Engineer: One serine stands out at this site: the one in the Asp-Ser-Leu stretch of bacterial acyl carrier protein, where the cofactor arm that carries the growing fatty acid is attached. The binder is an antibody Fv, and I want to know which replacements improve it.
Target, acyl carrier protein: MADKLTRDTLKAHLFEVFQKHAQGKVTVTESSHITGDLGVDSLAVMEIVAELEDRYDMSFPDEELPKIRTVGDVIATLAKRLEADGRLA
Starting Fv, heavy then light chain: VH: EVQLQQSGVELVRAGSSVKMSCKASGYTYTSYRMNWVKQRPGQGLEWIGYNLVGADYITYNEKFKGKTTLTVDKSSNTAYMQLRSLTSEDSAVYFCARTNSEYLVPSLAYWGQGTTLTVSS VL: DIQMTQIPSSLSASLGDRVSISCRASQDIYKVVNWYQQKPDGTIKLLIYFASYLQSGVPSRFSGSGSGTDYSLTISNLEQEDIATYFCQQTLSSPYTFGGGTKLEIK

Backbone model:
Amino acid sequence: MADKLTRDTLKAHLFEVFQKHAQGKVTVTESSHITGDLGVDSLAVMEIVAELEDRYDMSFPDEELPKIRTVGDVIATLAKRLEADGRLA
Amino acid sequence: EVQLQQSGVELVRAGSSVKMSCKASGYTYTSYRMNWVKQRPGQGLEWIGYNLVGADYITYNEKFKGKTTLTVDKSSNTAYMQLRSLTSEDSAVYFCARTNSEYLVPSLAYWGQGTTLTVSS
Amino acid sequence: DIQMTQIPSSLSASLGDRVSISCRASQDIYKVVNWYQQKPDGTIKLLIYFASYLQSGVPSRFSGSGSGTDYSLTISNLEQEDIATYFCQQTLSSPYTFGGGTKLEIK
């Protein structure tokens, strides 16, 4: 009840994760381009994806990964998959 | 369309320094990675580093960290690479290359024509 | 550092042939590999990104494949304009290393 997954809890978690990996003097927003704005390197991206897959017990399809551009794209993809599984409030 | 125009041929003496430029034109984002790549005659490509334009962050290949300085002038949309303490080993073609900011994993989507540097003793 | 071993270093083929160039990484790179073409005049362009995705404006006779440590670039129906040197590059982690290159000549 108090610990339900919501889009807001996903957003808060992903902001923390991407802020930790961001390069330089940037603040993470949903519109932040992961590589272009945040400078997150590809190894960090793959580690983040693996962490999210494990934490939320889900998979990102390989064909979708190259199409993700922003932090908001990751949140939306994760939320959509959790919603499809009935796991999102 | 993004185009990268590099400065012309450089002939310099050993021991001196040189600063070459890469001017970007066309549609631009506020942030992008400007990479630099070295190619010695008859040899392959070596990645030197990039400047993350917009975030004031620079990453170097450790091999080049003491040799190179990467800078950017945002008002003229021009990136610079300075090489110091030049030796014959620095004679090469140097490319600038910009990543595509749309993709989760970077690729060098836009390339300059290269600047040829010849270091004479 | 991740090493990229590219084979062969040179090859000669006939117009219309199908050729493949291999690139092996010293560790898993999770398909974070790009392929570039350098024409004889020295100009370089991106062909393939993320192992298998064709860059806009590149002819469909170019294709990429692979996973793990083993990747390949395939050129079908070779044309005269395909005379070039081809490079793979990993962009998984710094330094973003290139393969040694494959010089393609047409008989």
């Amino acid at each position: 009840m108090a610990d339900k997954l919501t889009r807001d809890t996903l957003k808060a978690h992903l902001f923390e994760v991407f802020q930790k990996h961001a390069q330089g003097k940037v603040t993470v927003t949903e519109s932040s381009h992961i590589t272009g704005d945040l400078g997150v390197d590809s190894l960090a991206v793959m580690e983040i994806v693996a962490e999210l897959e494990d934490r939320y017990d889900m998979s990102f399809p390989d064909e979708e990964l190259p199409k993700i551009r922003t932090v908001g794209d990751v949140i939306a993809t994760l939320a959509k998959r959790l919603e499809a599984d009935g796991r999102l409030a | 369309e993004v185009q990268l125009q590099q400065s012309g041929v450089e002939l310099v003496r050993a021991g001196s320094s040189v600063k070459m430029s890469c001017k970007a034109s066309g549609y631009t984002y506020t942030s992008y990675r400007m990479n630099w790549v070295k190619q010695r005659p008859g040899q392959g490509l070596e990645w030197i580093g990039y400047n993350l334009v917009g975030a004031d962050y620079i990453t170097y290949n450790e091999k080049f960290k003491g040799k190179t300085t990467l800078t950017v002038d945002k008002s003229s949309n021009t990136a610079y690479m300075q090489l110091r303490s030049l030796t014959s080993e620095d004679s090469a073609v140097y490319f600038c290359a910009r990543t595509n900011s749309e993709y989760l994993v970077p690729s060098l989507a836009y390339w300059g024509q290269g600047t040829t540097l010849t270091v004479s003793s | 550092d991740i090493q990229m071993t590219q084979i062969p270093s040179s090859l000669s083929a006939s117009l219309g042939d199908r050729v493949s160039i291999s690139c092996r990484a010293s560790q898993d790179i999770y398909k974070v590999v790009n392929w570039y073409q350098q024409k004889p005049d020295g100009t370089i362009k991106l062909l393939i990104y993320f192992a298998s995705y064709l860059q806009s404006g590149v002819p469909s006779r170019f294709s990429g494949s692979g996973s793990g440590t083993d990747y390949s670039l395939t050129i079908s129906n070779l044309e005269q304009e395909d005379i070039a040197t081809y490079f793979c590059q990993q962009t998984l982690s710094s330094p973003y290393t290139f393969g040694g290159g494959t010089k393609l000549e047409i008989k």

Analyst: That serine is Ser42. H: and L: mark the binder's chains, residues without a prefix are the target's, and numbering runs sequentially along each chain. Structures and outcomes here are all computed; nothing has been tested at the bench. The starting Fv is the first working design.

Engineer: The first candidate pairs H:Ala55Gly with L:Thr91Ile. H:Ala55 only grazes Gln23, Val26, Asp37 and their neighbors, while the backbone of L:Thr91 hydrogen-bonds to Ser42. Any predicted binding penalty?

Analyst: None, and no bonus either, so the working design stays. H:Gly55 has no steady contact, and H:Tyr57 loses its hydrogen bond to Gln23. L:Ile91 keeps the bond to Ser42, presumably because the backbone makes it, not the side chain.

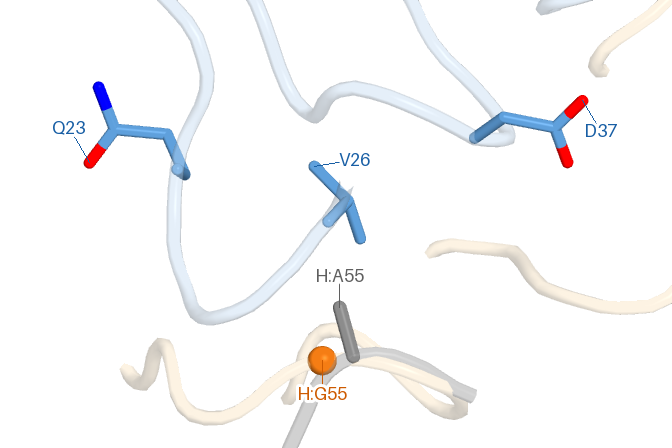
H:Ala55Gly near Gln23, Val26 and Asp37, with the old side chain in gray, the new one in orange and the target's residues in blue. In every panel, a dashed line is a polar contact in that particular model; only those that persist from model to model count as bonds in the text.

Engineer: Next, L:Tyr30Phe with L:Leu92Asn. L:Tyr30 packs against Met46; L:Leu92 packs on Ser42 and Leu43 and pairs with Leu43 backbone to backbone. Does this weaken or strengthen the predicted grip?

Analyst: It weakens it, by a large margin, and the working design is unchanged. The model gives no reliable pose, so no new contacts can be read. Polar asparagine is probably a poor stand-in for leucine beside Leu43, but the two replacements can't be separated.

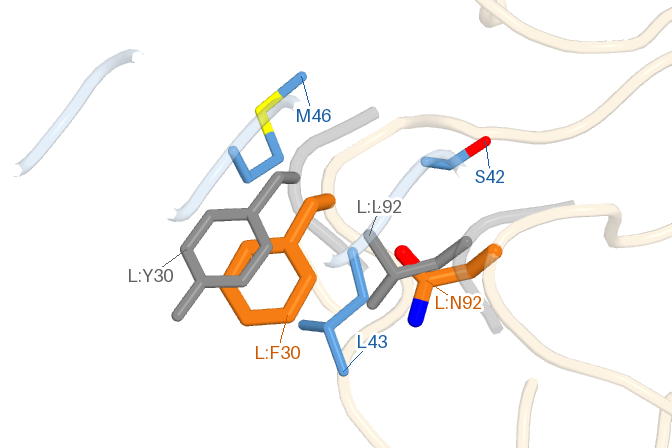
L:Leu92Asn and L:Tyr30Phe, with Ser42, Leu43 and Met46.

Engineer: I have a candidate with H:Ser101Gly, L:Val32Ala and L:Leu92Phe. The backbone of H:Ser101 bonds to His33, L:Val32 packs on Ser42, and L:Leu92 is as before. Is it expected to stick better?

Analyst: No, binding is predicted to get worse, and the candidate is dropped. H:Gly101 now bonds through its backbone to Thr35 and Gly36, and L:Phe92 keeps Leu43 while adding Met46. Against that, L:Ala32 only brushes Ser42, H:Leu104 lets go of Ile68, and L:Lys31 loses its salt bridge with Asp62. The smaller alanine may account for the weaker contact at Ser42; the rest can't be assigned to one replacement.

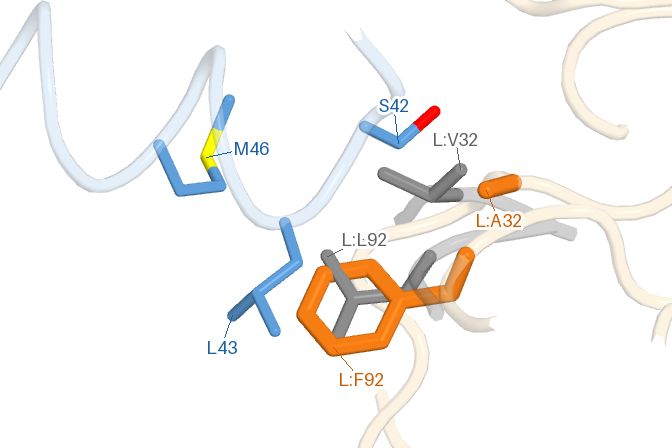
L:Leu92Phe and L:Val32Ala, with Ser42, Leu43 and Met46.

Engineer: Now three in the heavy chain: H:Tyr32Trp, H:Tyr57Phe and H:Pro106Ala. H:Tyr32 lightly touches Gly36, H:Tyr57 packs on and hydrogen-bonds to Gln23, and H:Pro106 skims Ser42. Tighter or looser, by prediction?

Analyst: Neither, really, so nothing is carried forward. H:Phe57 packs on Gln23 without the hydrogen bond, as expected of a ring with no hydroxyl. H:Trp32 and H:Ala106 touch as lightly as their predecessors. Elsewhere L:Lys31 loses Asp62 and L:Tyr30 loses Met46, yet the predicted total barely moves.

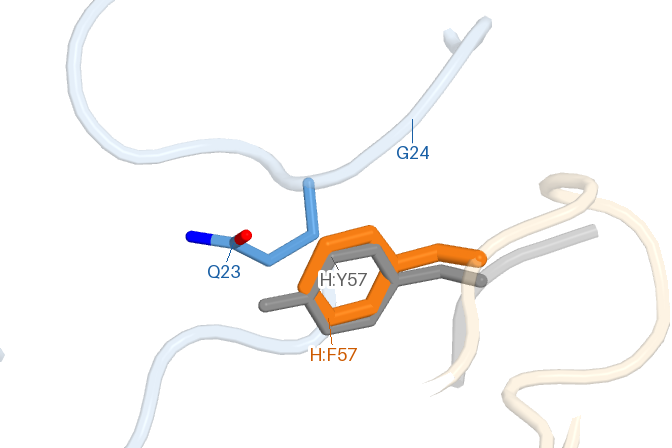
H:Tyr57Phe beside Gln23 and Gly24.

Engineer: Consider H:Tyr57Arg, H:Glu102Ser and H:Tyr103Phe together. H:Tyr57 holds Gln23, H:Glu102 packs on Arg69, and the backbone of H:Tyr103 bonds to Thr35. Would this variant bind less well than the working design?

Analyst: Yes, far less well, according to the model, and the working design stands. The pose is too uncertain to show what the new residues do. One likely contributor is H:Glu102Ser, which removes a negative charge next to positive Arg69, but the trio doesn't isolate it.

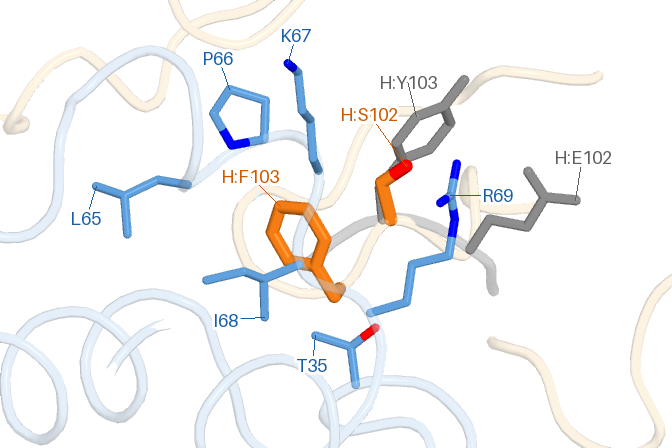
H:Tyr103Phe and H:Glu102Ser, with Thr35, Leu65, Pro66, Lys67, Ile68 and Arg69.

Engineer: A single replacement next: L:Lys31Arg. The lysine forms a salt bridge with Asp62. Any predicted penalty?

Analyst: None, and no bonus, so lysine stays. L:Arg31 has the same charge but finds no steady partner, while H:Glu102 gains a salt bridge with Arg69. That gain may offset the loss.

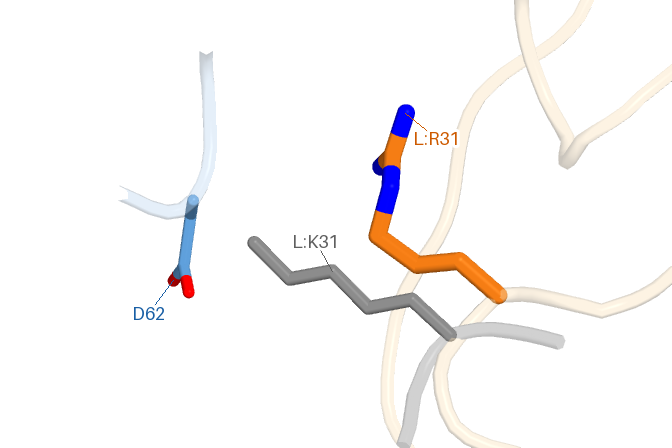
L:Lys31Arg beside Asp62.

Engineer: Then H:Ser101Phe with H:Tyr103Ser. The backbones of the old residues bond to His33 and Thr35 respectively. Is the predicted grip weaker or stronger?

Analyst: Weaker, so the pair is set aside. H:Phe101 packs on Gly36 and its backbone reaches Arg69; H:Ser103 packs on Pro66. H:Glu102 also gains a salt bridge with Arg69. But H:Leu104 loses its packing on Ile34 and its backbone pairing with Ile68. Bulky phenylalanine in place of serine may have shifted the loop.

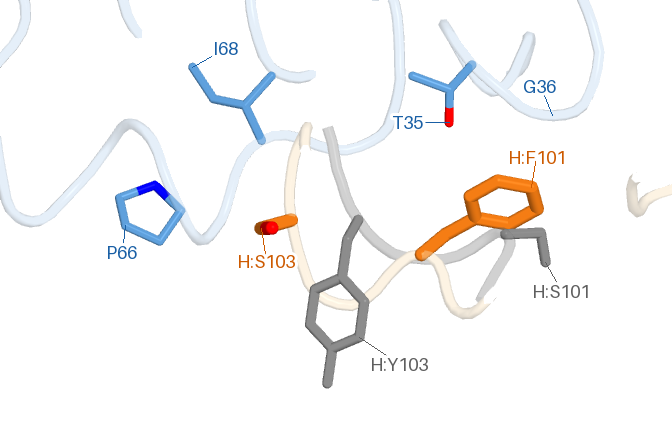
H:Tyr103Ser and H:Ser101Phe, with Thr35, Gly36, Pro66 and Ile68.

Engineer: Further along that loop, H:Leu104Ile comes with H:Val105Leu. H:Leu104 packs on Ile34, Val45, Leu65 and Ile68 and pairs with Ile68 through the backbone; H:Val105 only grazes Ser42 and Met46. Does the model expect better binding?

Analyst: Yes, it predicts an improvement, and both replacements enter the working design. H:Ile104 keeps Ile34, Val45 and Ile68, and its backbone adds a bond to Ser42. H:Leu105 packs on Met46, Leu65 and Pro66. The longer leucine probably covers more of this nonpolar surface, though the pair was tried only together.

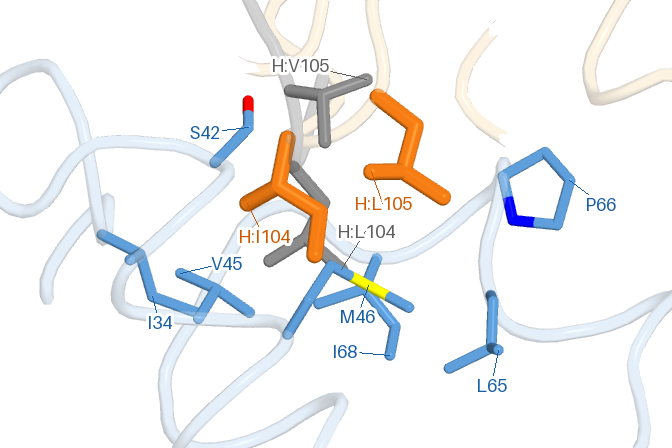
H:Leu104Ile and H:Val105Leu, with Ile34, Ser42, Val45, Met46, Leu65, Pro66 and Ile68.

Engineer: On that new background, take H:Glu102Ser, L:Tyr30Glu and L:Val32Thr. H:Glu102 now hydrogen-bonds to and packs on His33, L:Tyr30 packs on Met46, and L:Val32 just reaches Met46. Tighter or looser?

Analyst: Much looser, by prediction, and the candidate is rejected. Again there is no dependable pose to read. A charged glutamate facing nonpolar Met46 is a plausible problem, as is the loss of H:Glu102, but their shares are unknown.

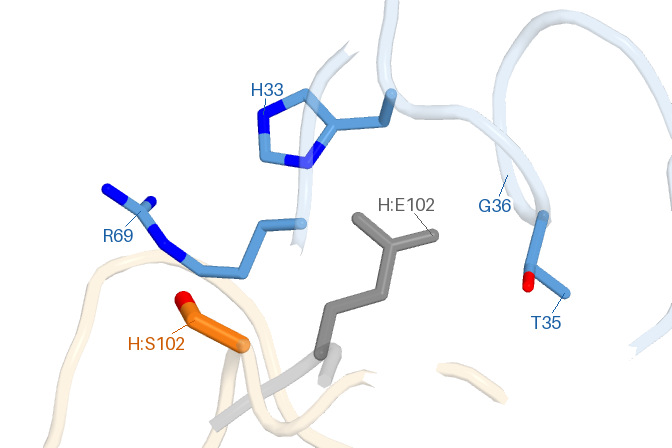
H:Glu102Ser laid onto the earlier design's pose, with His33, Thr35, Gly36 and Arg69.

Engineer: Next, H:Tyr103Glu with L:Phe50Ile. H:Tyr103 packs on Pro66, Lys67 and Arg69, and L:Phe50 on Asp62, Leu65 and Pro66. Would the variant bind less well?

Analyst: Yes, it is predicted to bind less well, and the working design holds. H:Glu103 makes only light contact with Thr35, Ile68 and Arg69, and L:Ile50 keeps Pro66 alone. Losing two broad aromatic rings probably costs packing around Pro66.

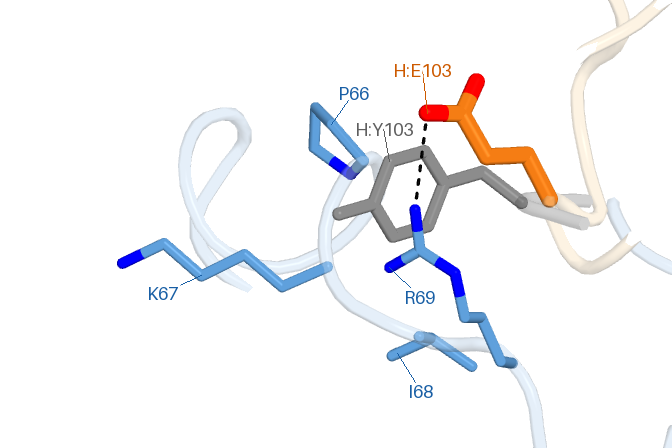
H:Tyr103Glu, with Pro66, Lys67, Ile68 and Arg69.

Engineer: What about H:Arg33Val and L:Leu92Gln? H:Arg33 hydrogen-bonds to Thr35; L:Leu92 packs on Ser42, Leu43 and Met46 and pairs with the backbone of Leu43. Any predicted penalty?

Analyst: Yes, a penalty, so neither is kept. H:Val33 barely meets Thr35 and Gly36, and its side chain cannot hydrogen-bond. L:Gln92 packs only on Ser42 and loses the pairing with Leu43. Either change could be responsible.

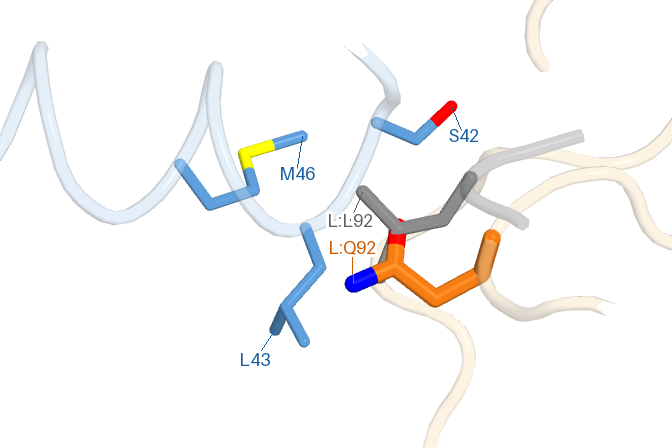
L:Leu92Gln, with Ser42, Leu43 and Met46.

Engineer: Three in the light chain: L:Phe50Ile, L:Tyr53Trp and L:Leu92Val. L:Phe50 and L:Leu92 have the contacts just described, and the side chain of L:Tyr53 bonds to the backbone of Glu63. Weaker or stronger?

Analyst: Weaker, the model says, and the trio goes no further. L:Trp53 bonds to the backbone of Asp62 and packs on Asp62 and Glu63. L:Ile50 keeps only Pro66, and L:Val92 keeps Leu43 but gives up Ser42 and Met46. The smaller side chains at 50 and 92 likely cover too little.

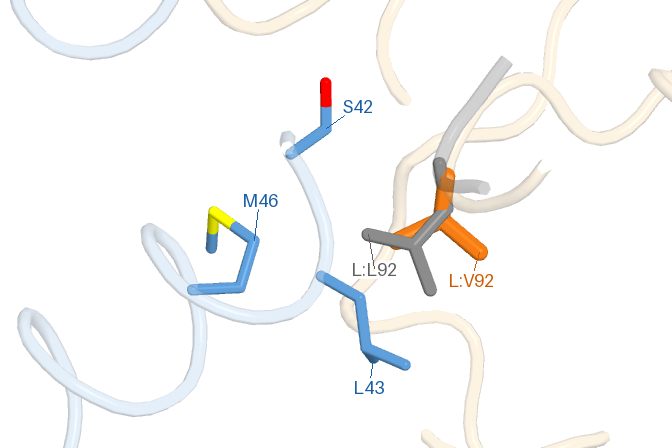
L:Leu92Val, with Ser42, Leu43 and Met46.

Engineer: Another mixed set: H:Tyr103Phe, H:Pro106Leu and L:Tyr30Lys. H:Tyr103 packs on Pro66, Lys67 and Arg69, H:Pro106 skims Ser42, and L:Tyr30 packs on Met46. Is better binding expected?

Analyst: Yes, binding is predicted to improve, and all three join the working design. H:Phe103 holds Pro66, H:Leu106 packs on Thr35 and Asp41, and L:Lys30 still packs on Met46. H:Arg33 now bonds to the backbone of Thr35, and H:Glu102 forms a salt bridge with Arg69. Leucine's greater reach at 106 may help, but the credit is shared.

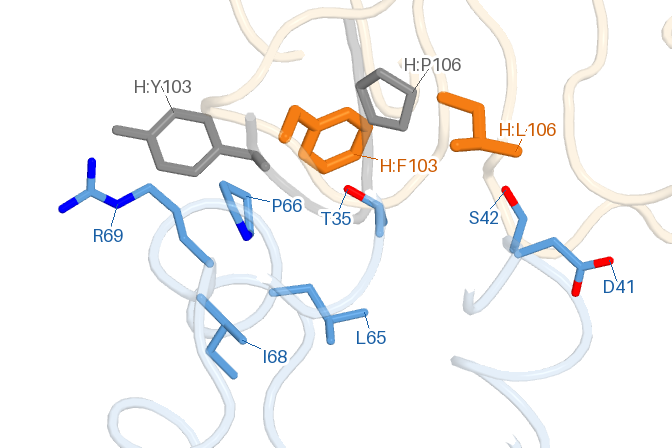
H:Tyr103Phe and H:Pro106Leu, with Thr35, Asp41, Ser42, Leu65, Pro66, Ile68 and Arg69.

Engineer: Now H:Phe103Tyr, back to the earlier residue, with L:Leu92Phe. H:Phe103 packs on Pro66; L:Leu92 packs on Ser42 and Leu43 and pairs with Leu43. Tighter or looser?

Analyst: Far looser, by prediction, and both are discarded. H:Tyr103 swaps its packing on Pro66 for a backbone bond to Thr35. L:Phe92 keeps Leu43 and touches Met46 but leaves Ser42, and H:Leu105 loses Ser42 and Val45. These shifts don't fully explain so large a drop.

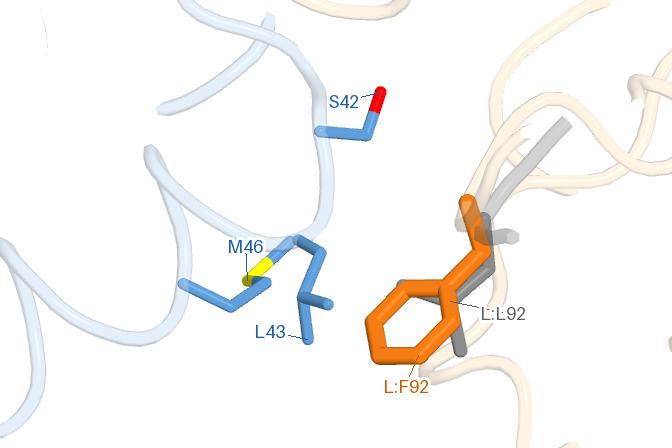
L:Leu92Phe, with Ser42, Leu43 and Met46.

Engineer: And H:Ala55Leu, alone? The alanine has no steady contact in the working design. Would it bind less well?

Analyst: No, the model expects it to bind better, and it is carried forward. H:Leu55 lightly touches Gln23, Val26, Gly36, Asp37, Leu38 and Gly39, while L:Phe50 loses Pro66. The larger side chain probably gains by reaching more of the target, and here the credit belongs to one replacement.

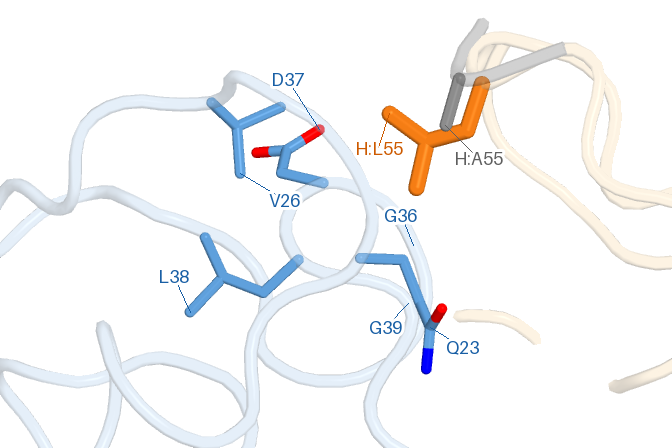
H:Ala55Leu, with Gln23, Val26, Gly36, Asp37, Leu38 and Gly39.

Engineer: Which design finishes best?

Analyst: This last one, predicted to bind far better than the starting Fv. It carries H:Ala55Leu, H:Tyr103Phe, H:Leu104Ile, H:Val105Leu, H:Pro106Leu and L:Tyr30Lys.
Final Fv, heavy then light chain: VH: EVQLQQSGVELVRAGSSVKMSCKASGYTYTSYRMNWVKQRPGQGLEWIGYNLVGLDYITYNEKFKGKTTLTVDKSSNTAYMQLRSLTSEDSAVYFCARTNSEFILLSLAYWGQGTTLTVSS VL: DIQMTQIPSSLSASLGDRVSISCRASQDIKKVVNWYQQKPDGTIKLLIYFASYLQSGVPSRFSGSGSGTDYSLTISNLEQEDIATYFCQQTLSSPYTFGGGTKLEIK

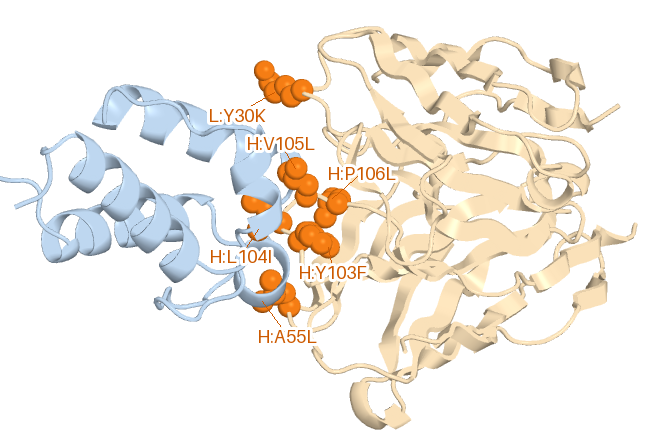
The whole final complex, with the target in pale blue, the binder in pale orange and the side chains that differ from the start as orange spheres.

Engineer: So what does this target want from a binder?

Analyst: The predictions favor a nonpolar core from the third heavy-chain loop: isoleucine at H:104 against Ile34, Val45 and Ile68, and leucine at H:105 against Ser42, Val45 and Met46. Leucine also does well at H:106, within a group, and at H:55, on its own.

Around that core, H:103 favors phenylalanine on Pro66; serine and glutamate there came in losing sets, and the return to tyrosine in a badly losing pair. L:50 seems to want a broad ring, since isoleucine appeared only in weaker candidates. Keep leucine at L:92: asparagine, glutamine, valine and phenylalanine all came in losing sets, though never alone.

Polar contacts frame the site. Keep H:Glu102 facing Arg69, as serine appeared in two of the worst sets, and H:Arg33, whose side chain bonds to the backbones of Thr35, Gly39 and Val40. L:Lys31 can bridge to Asp62, but arginine is predicted to do about as well. At L:30, lysine sits well on Met46, while glutamate came in a heavily losing set. H:57 tolerates phenylalanine on Gln23; arginine there is doubtful.

Above all, avoid shrinking the side chains that cover the nonpolar surface or putting polar ones in their place.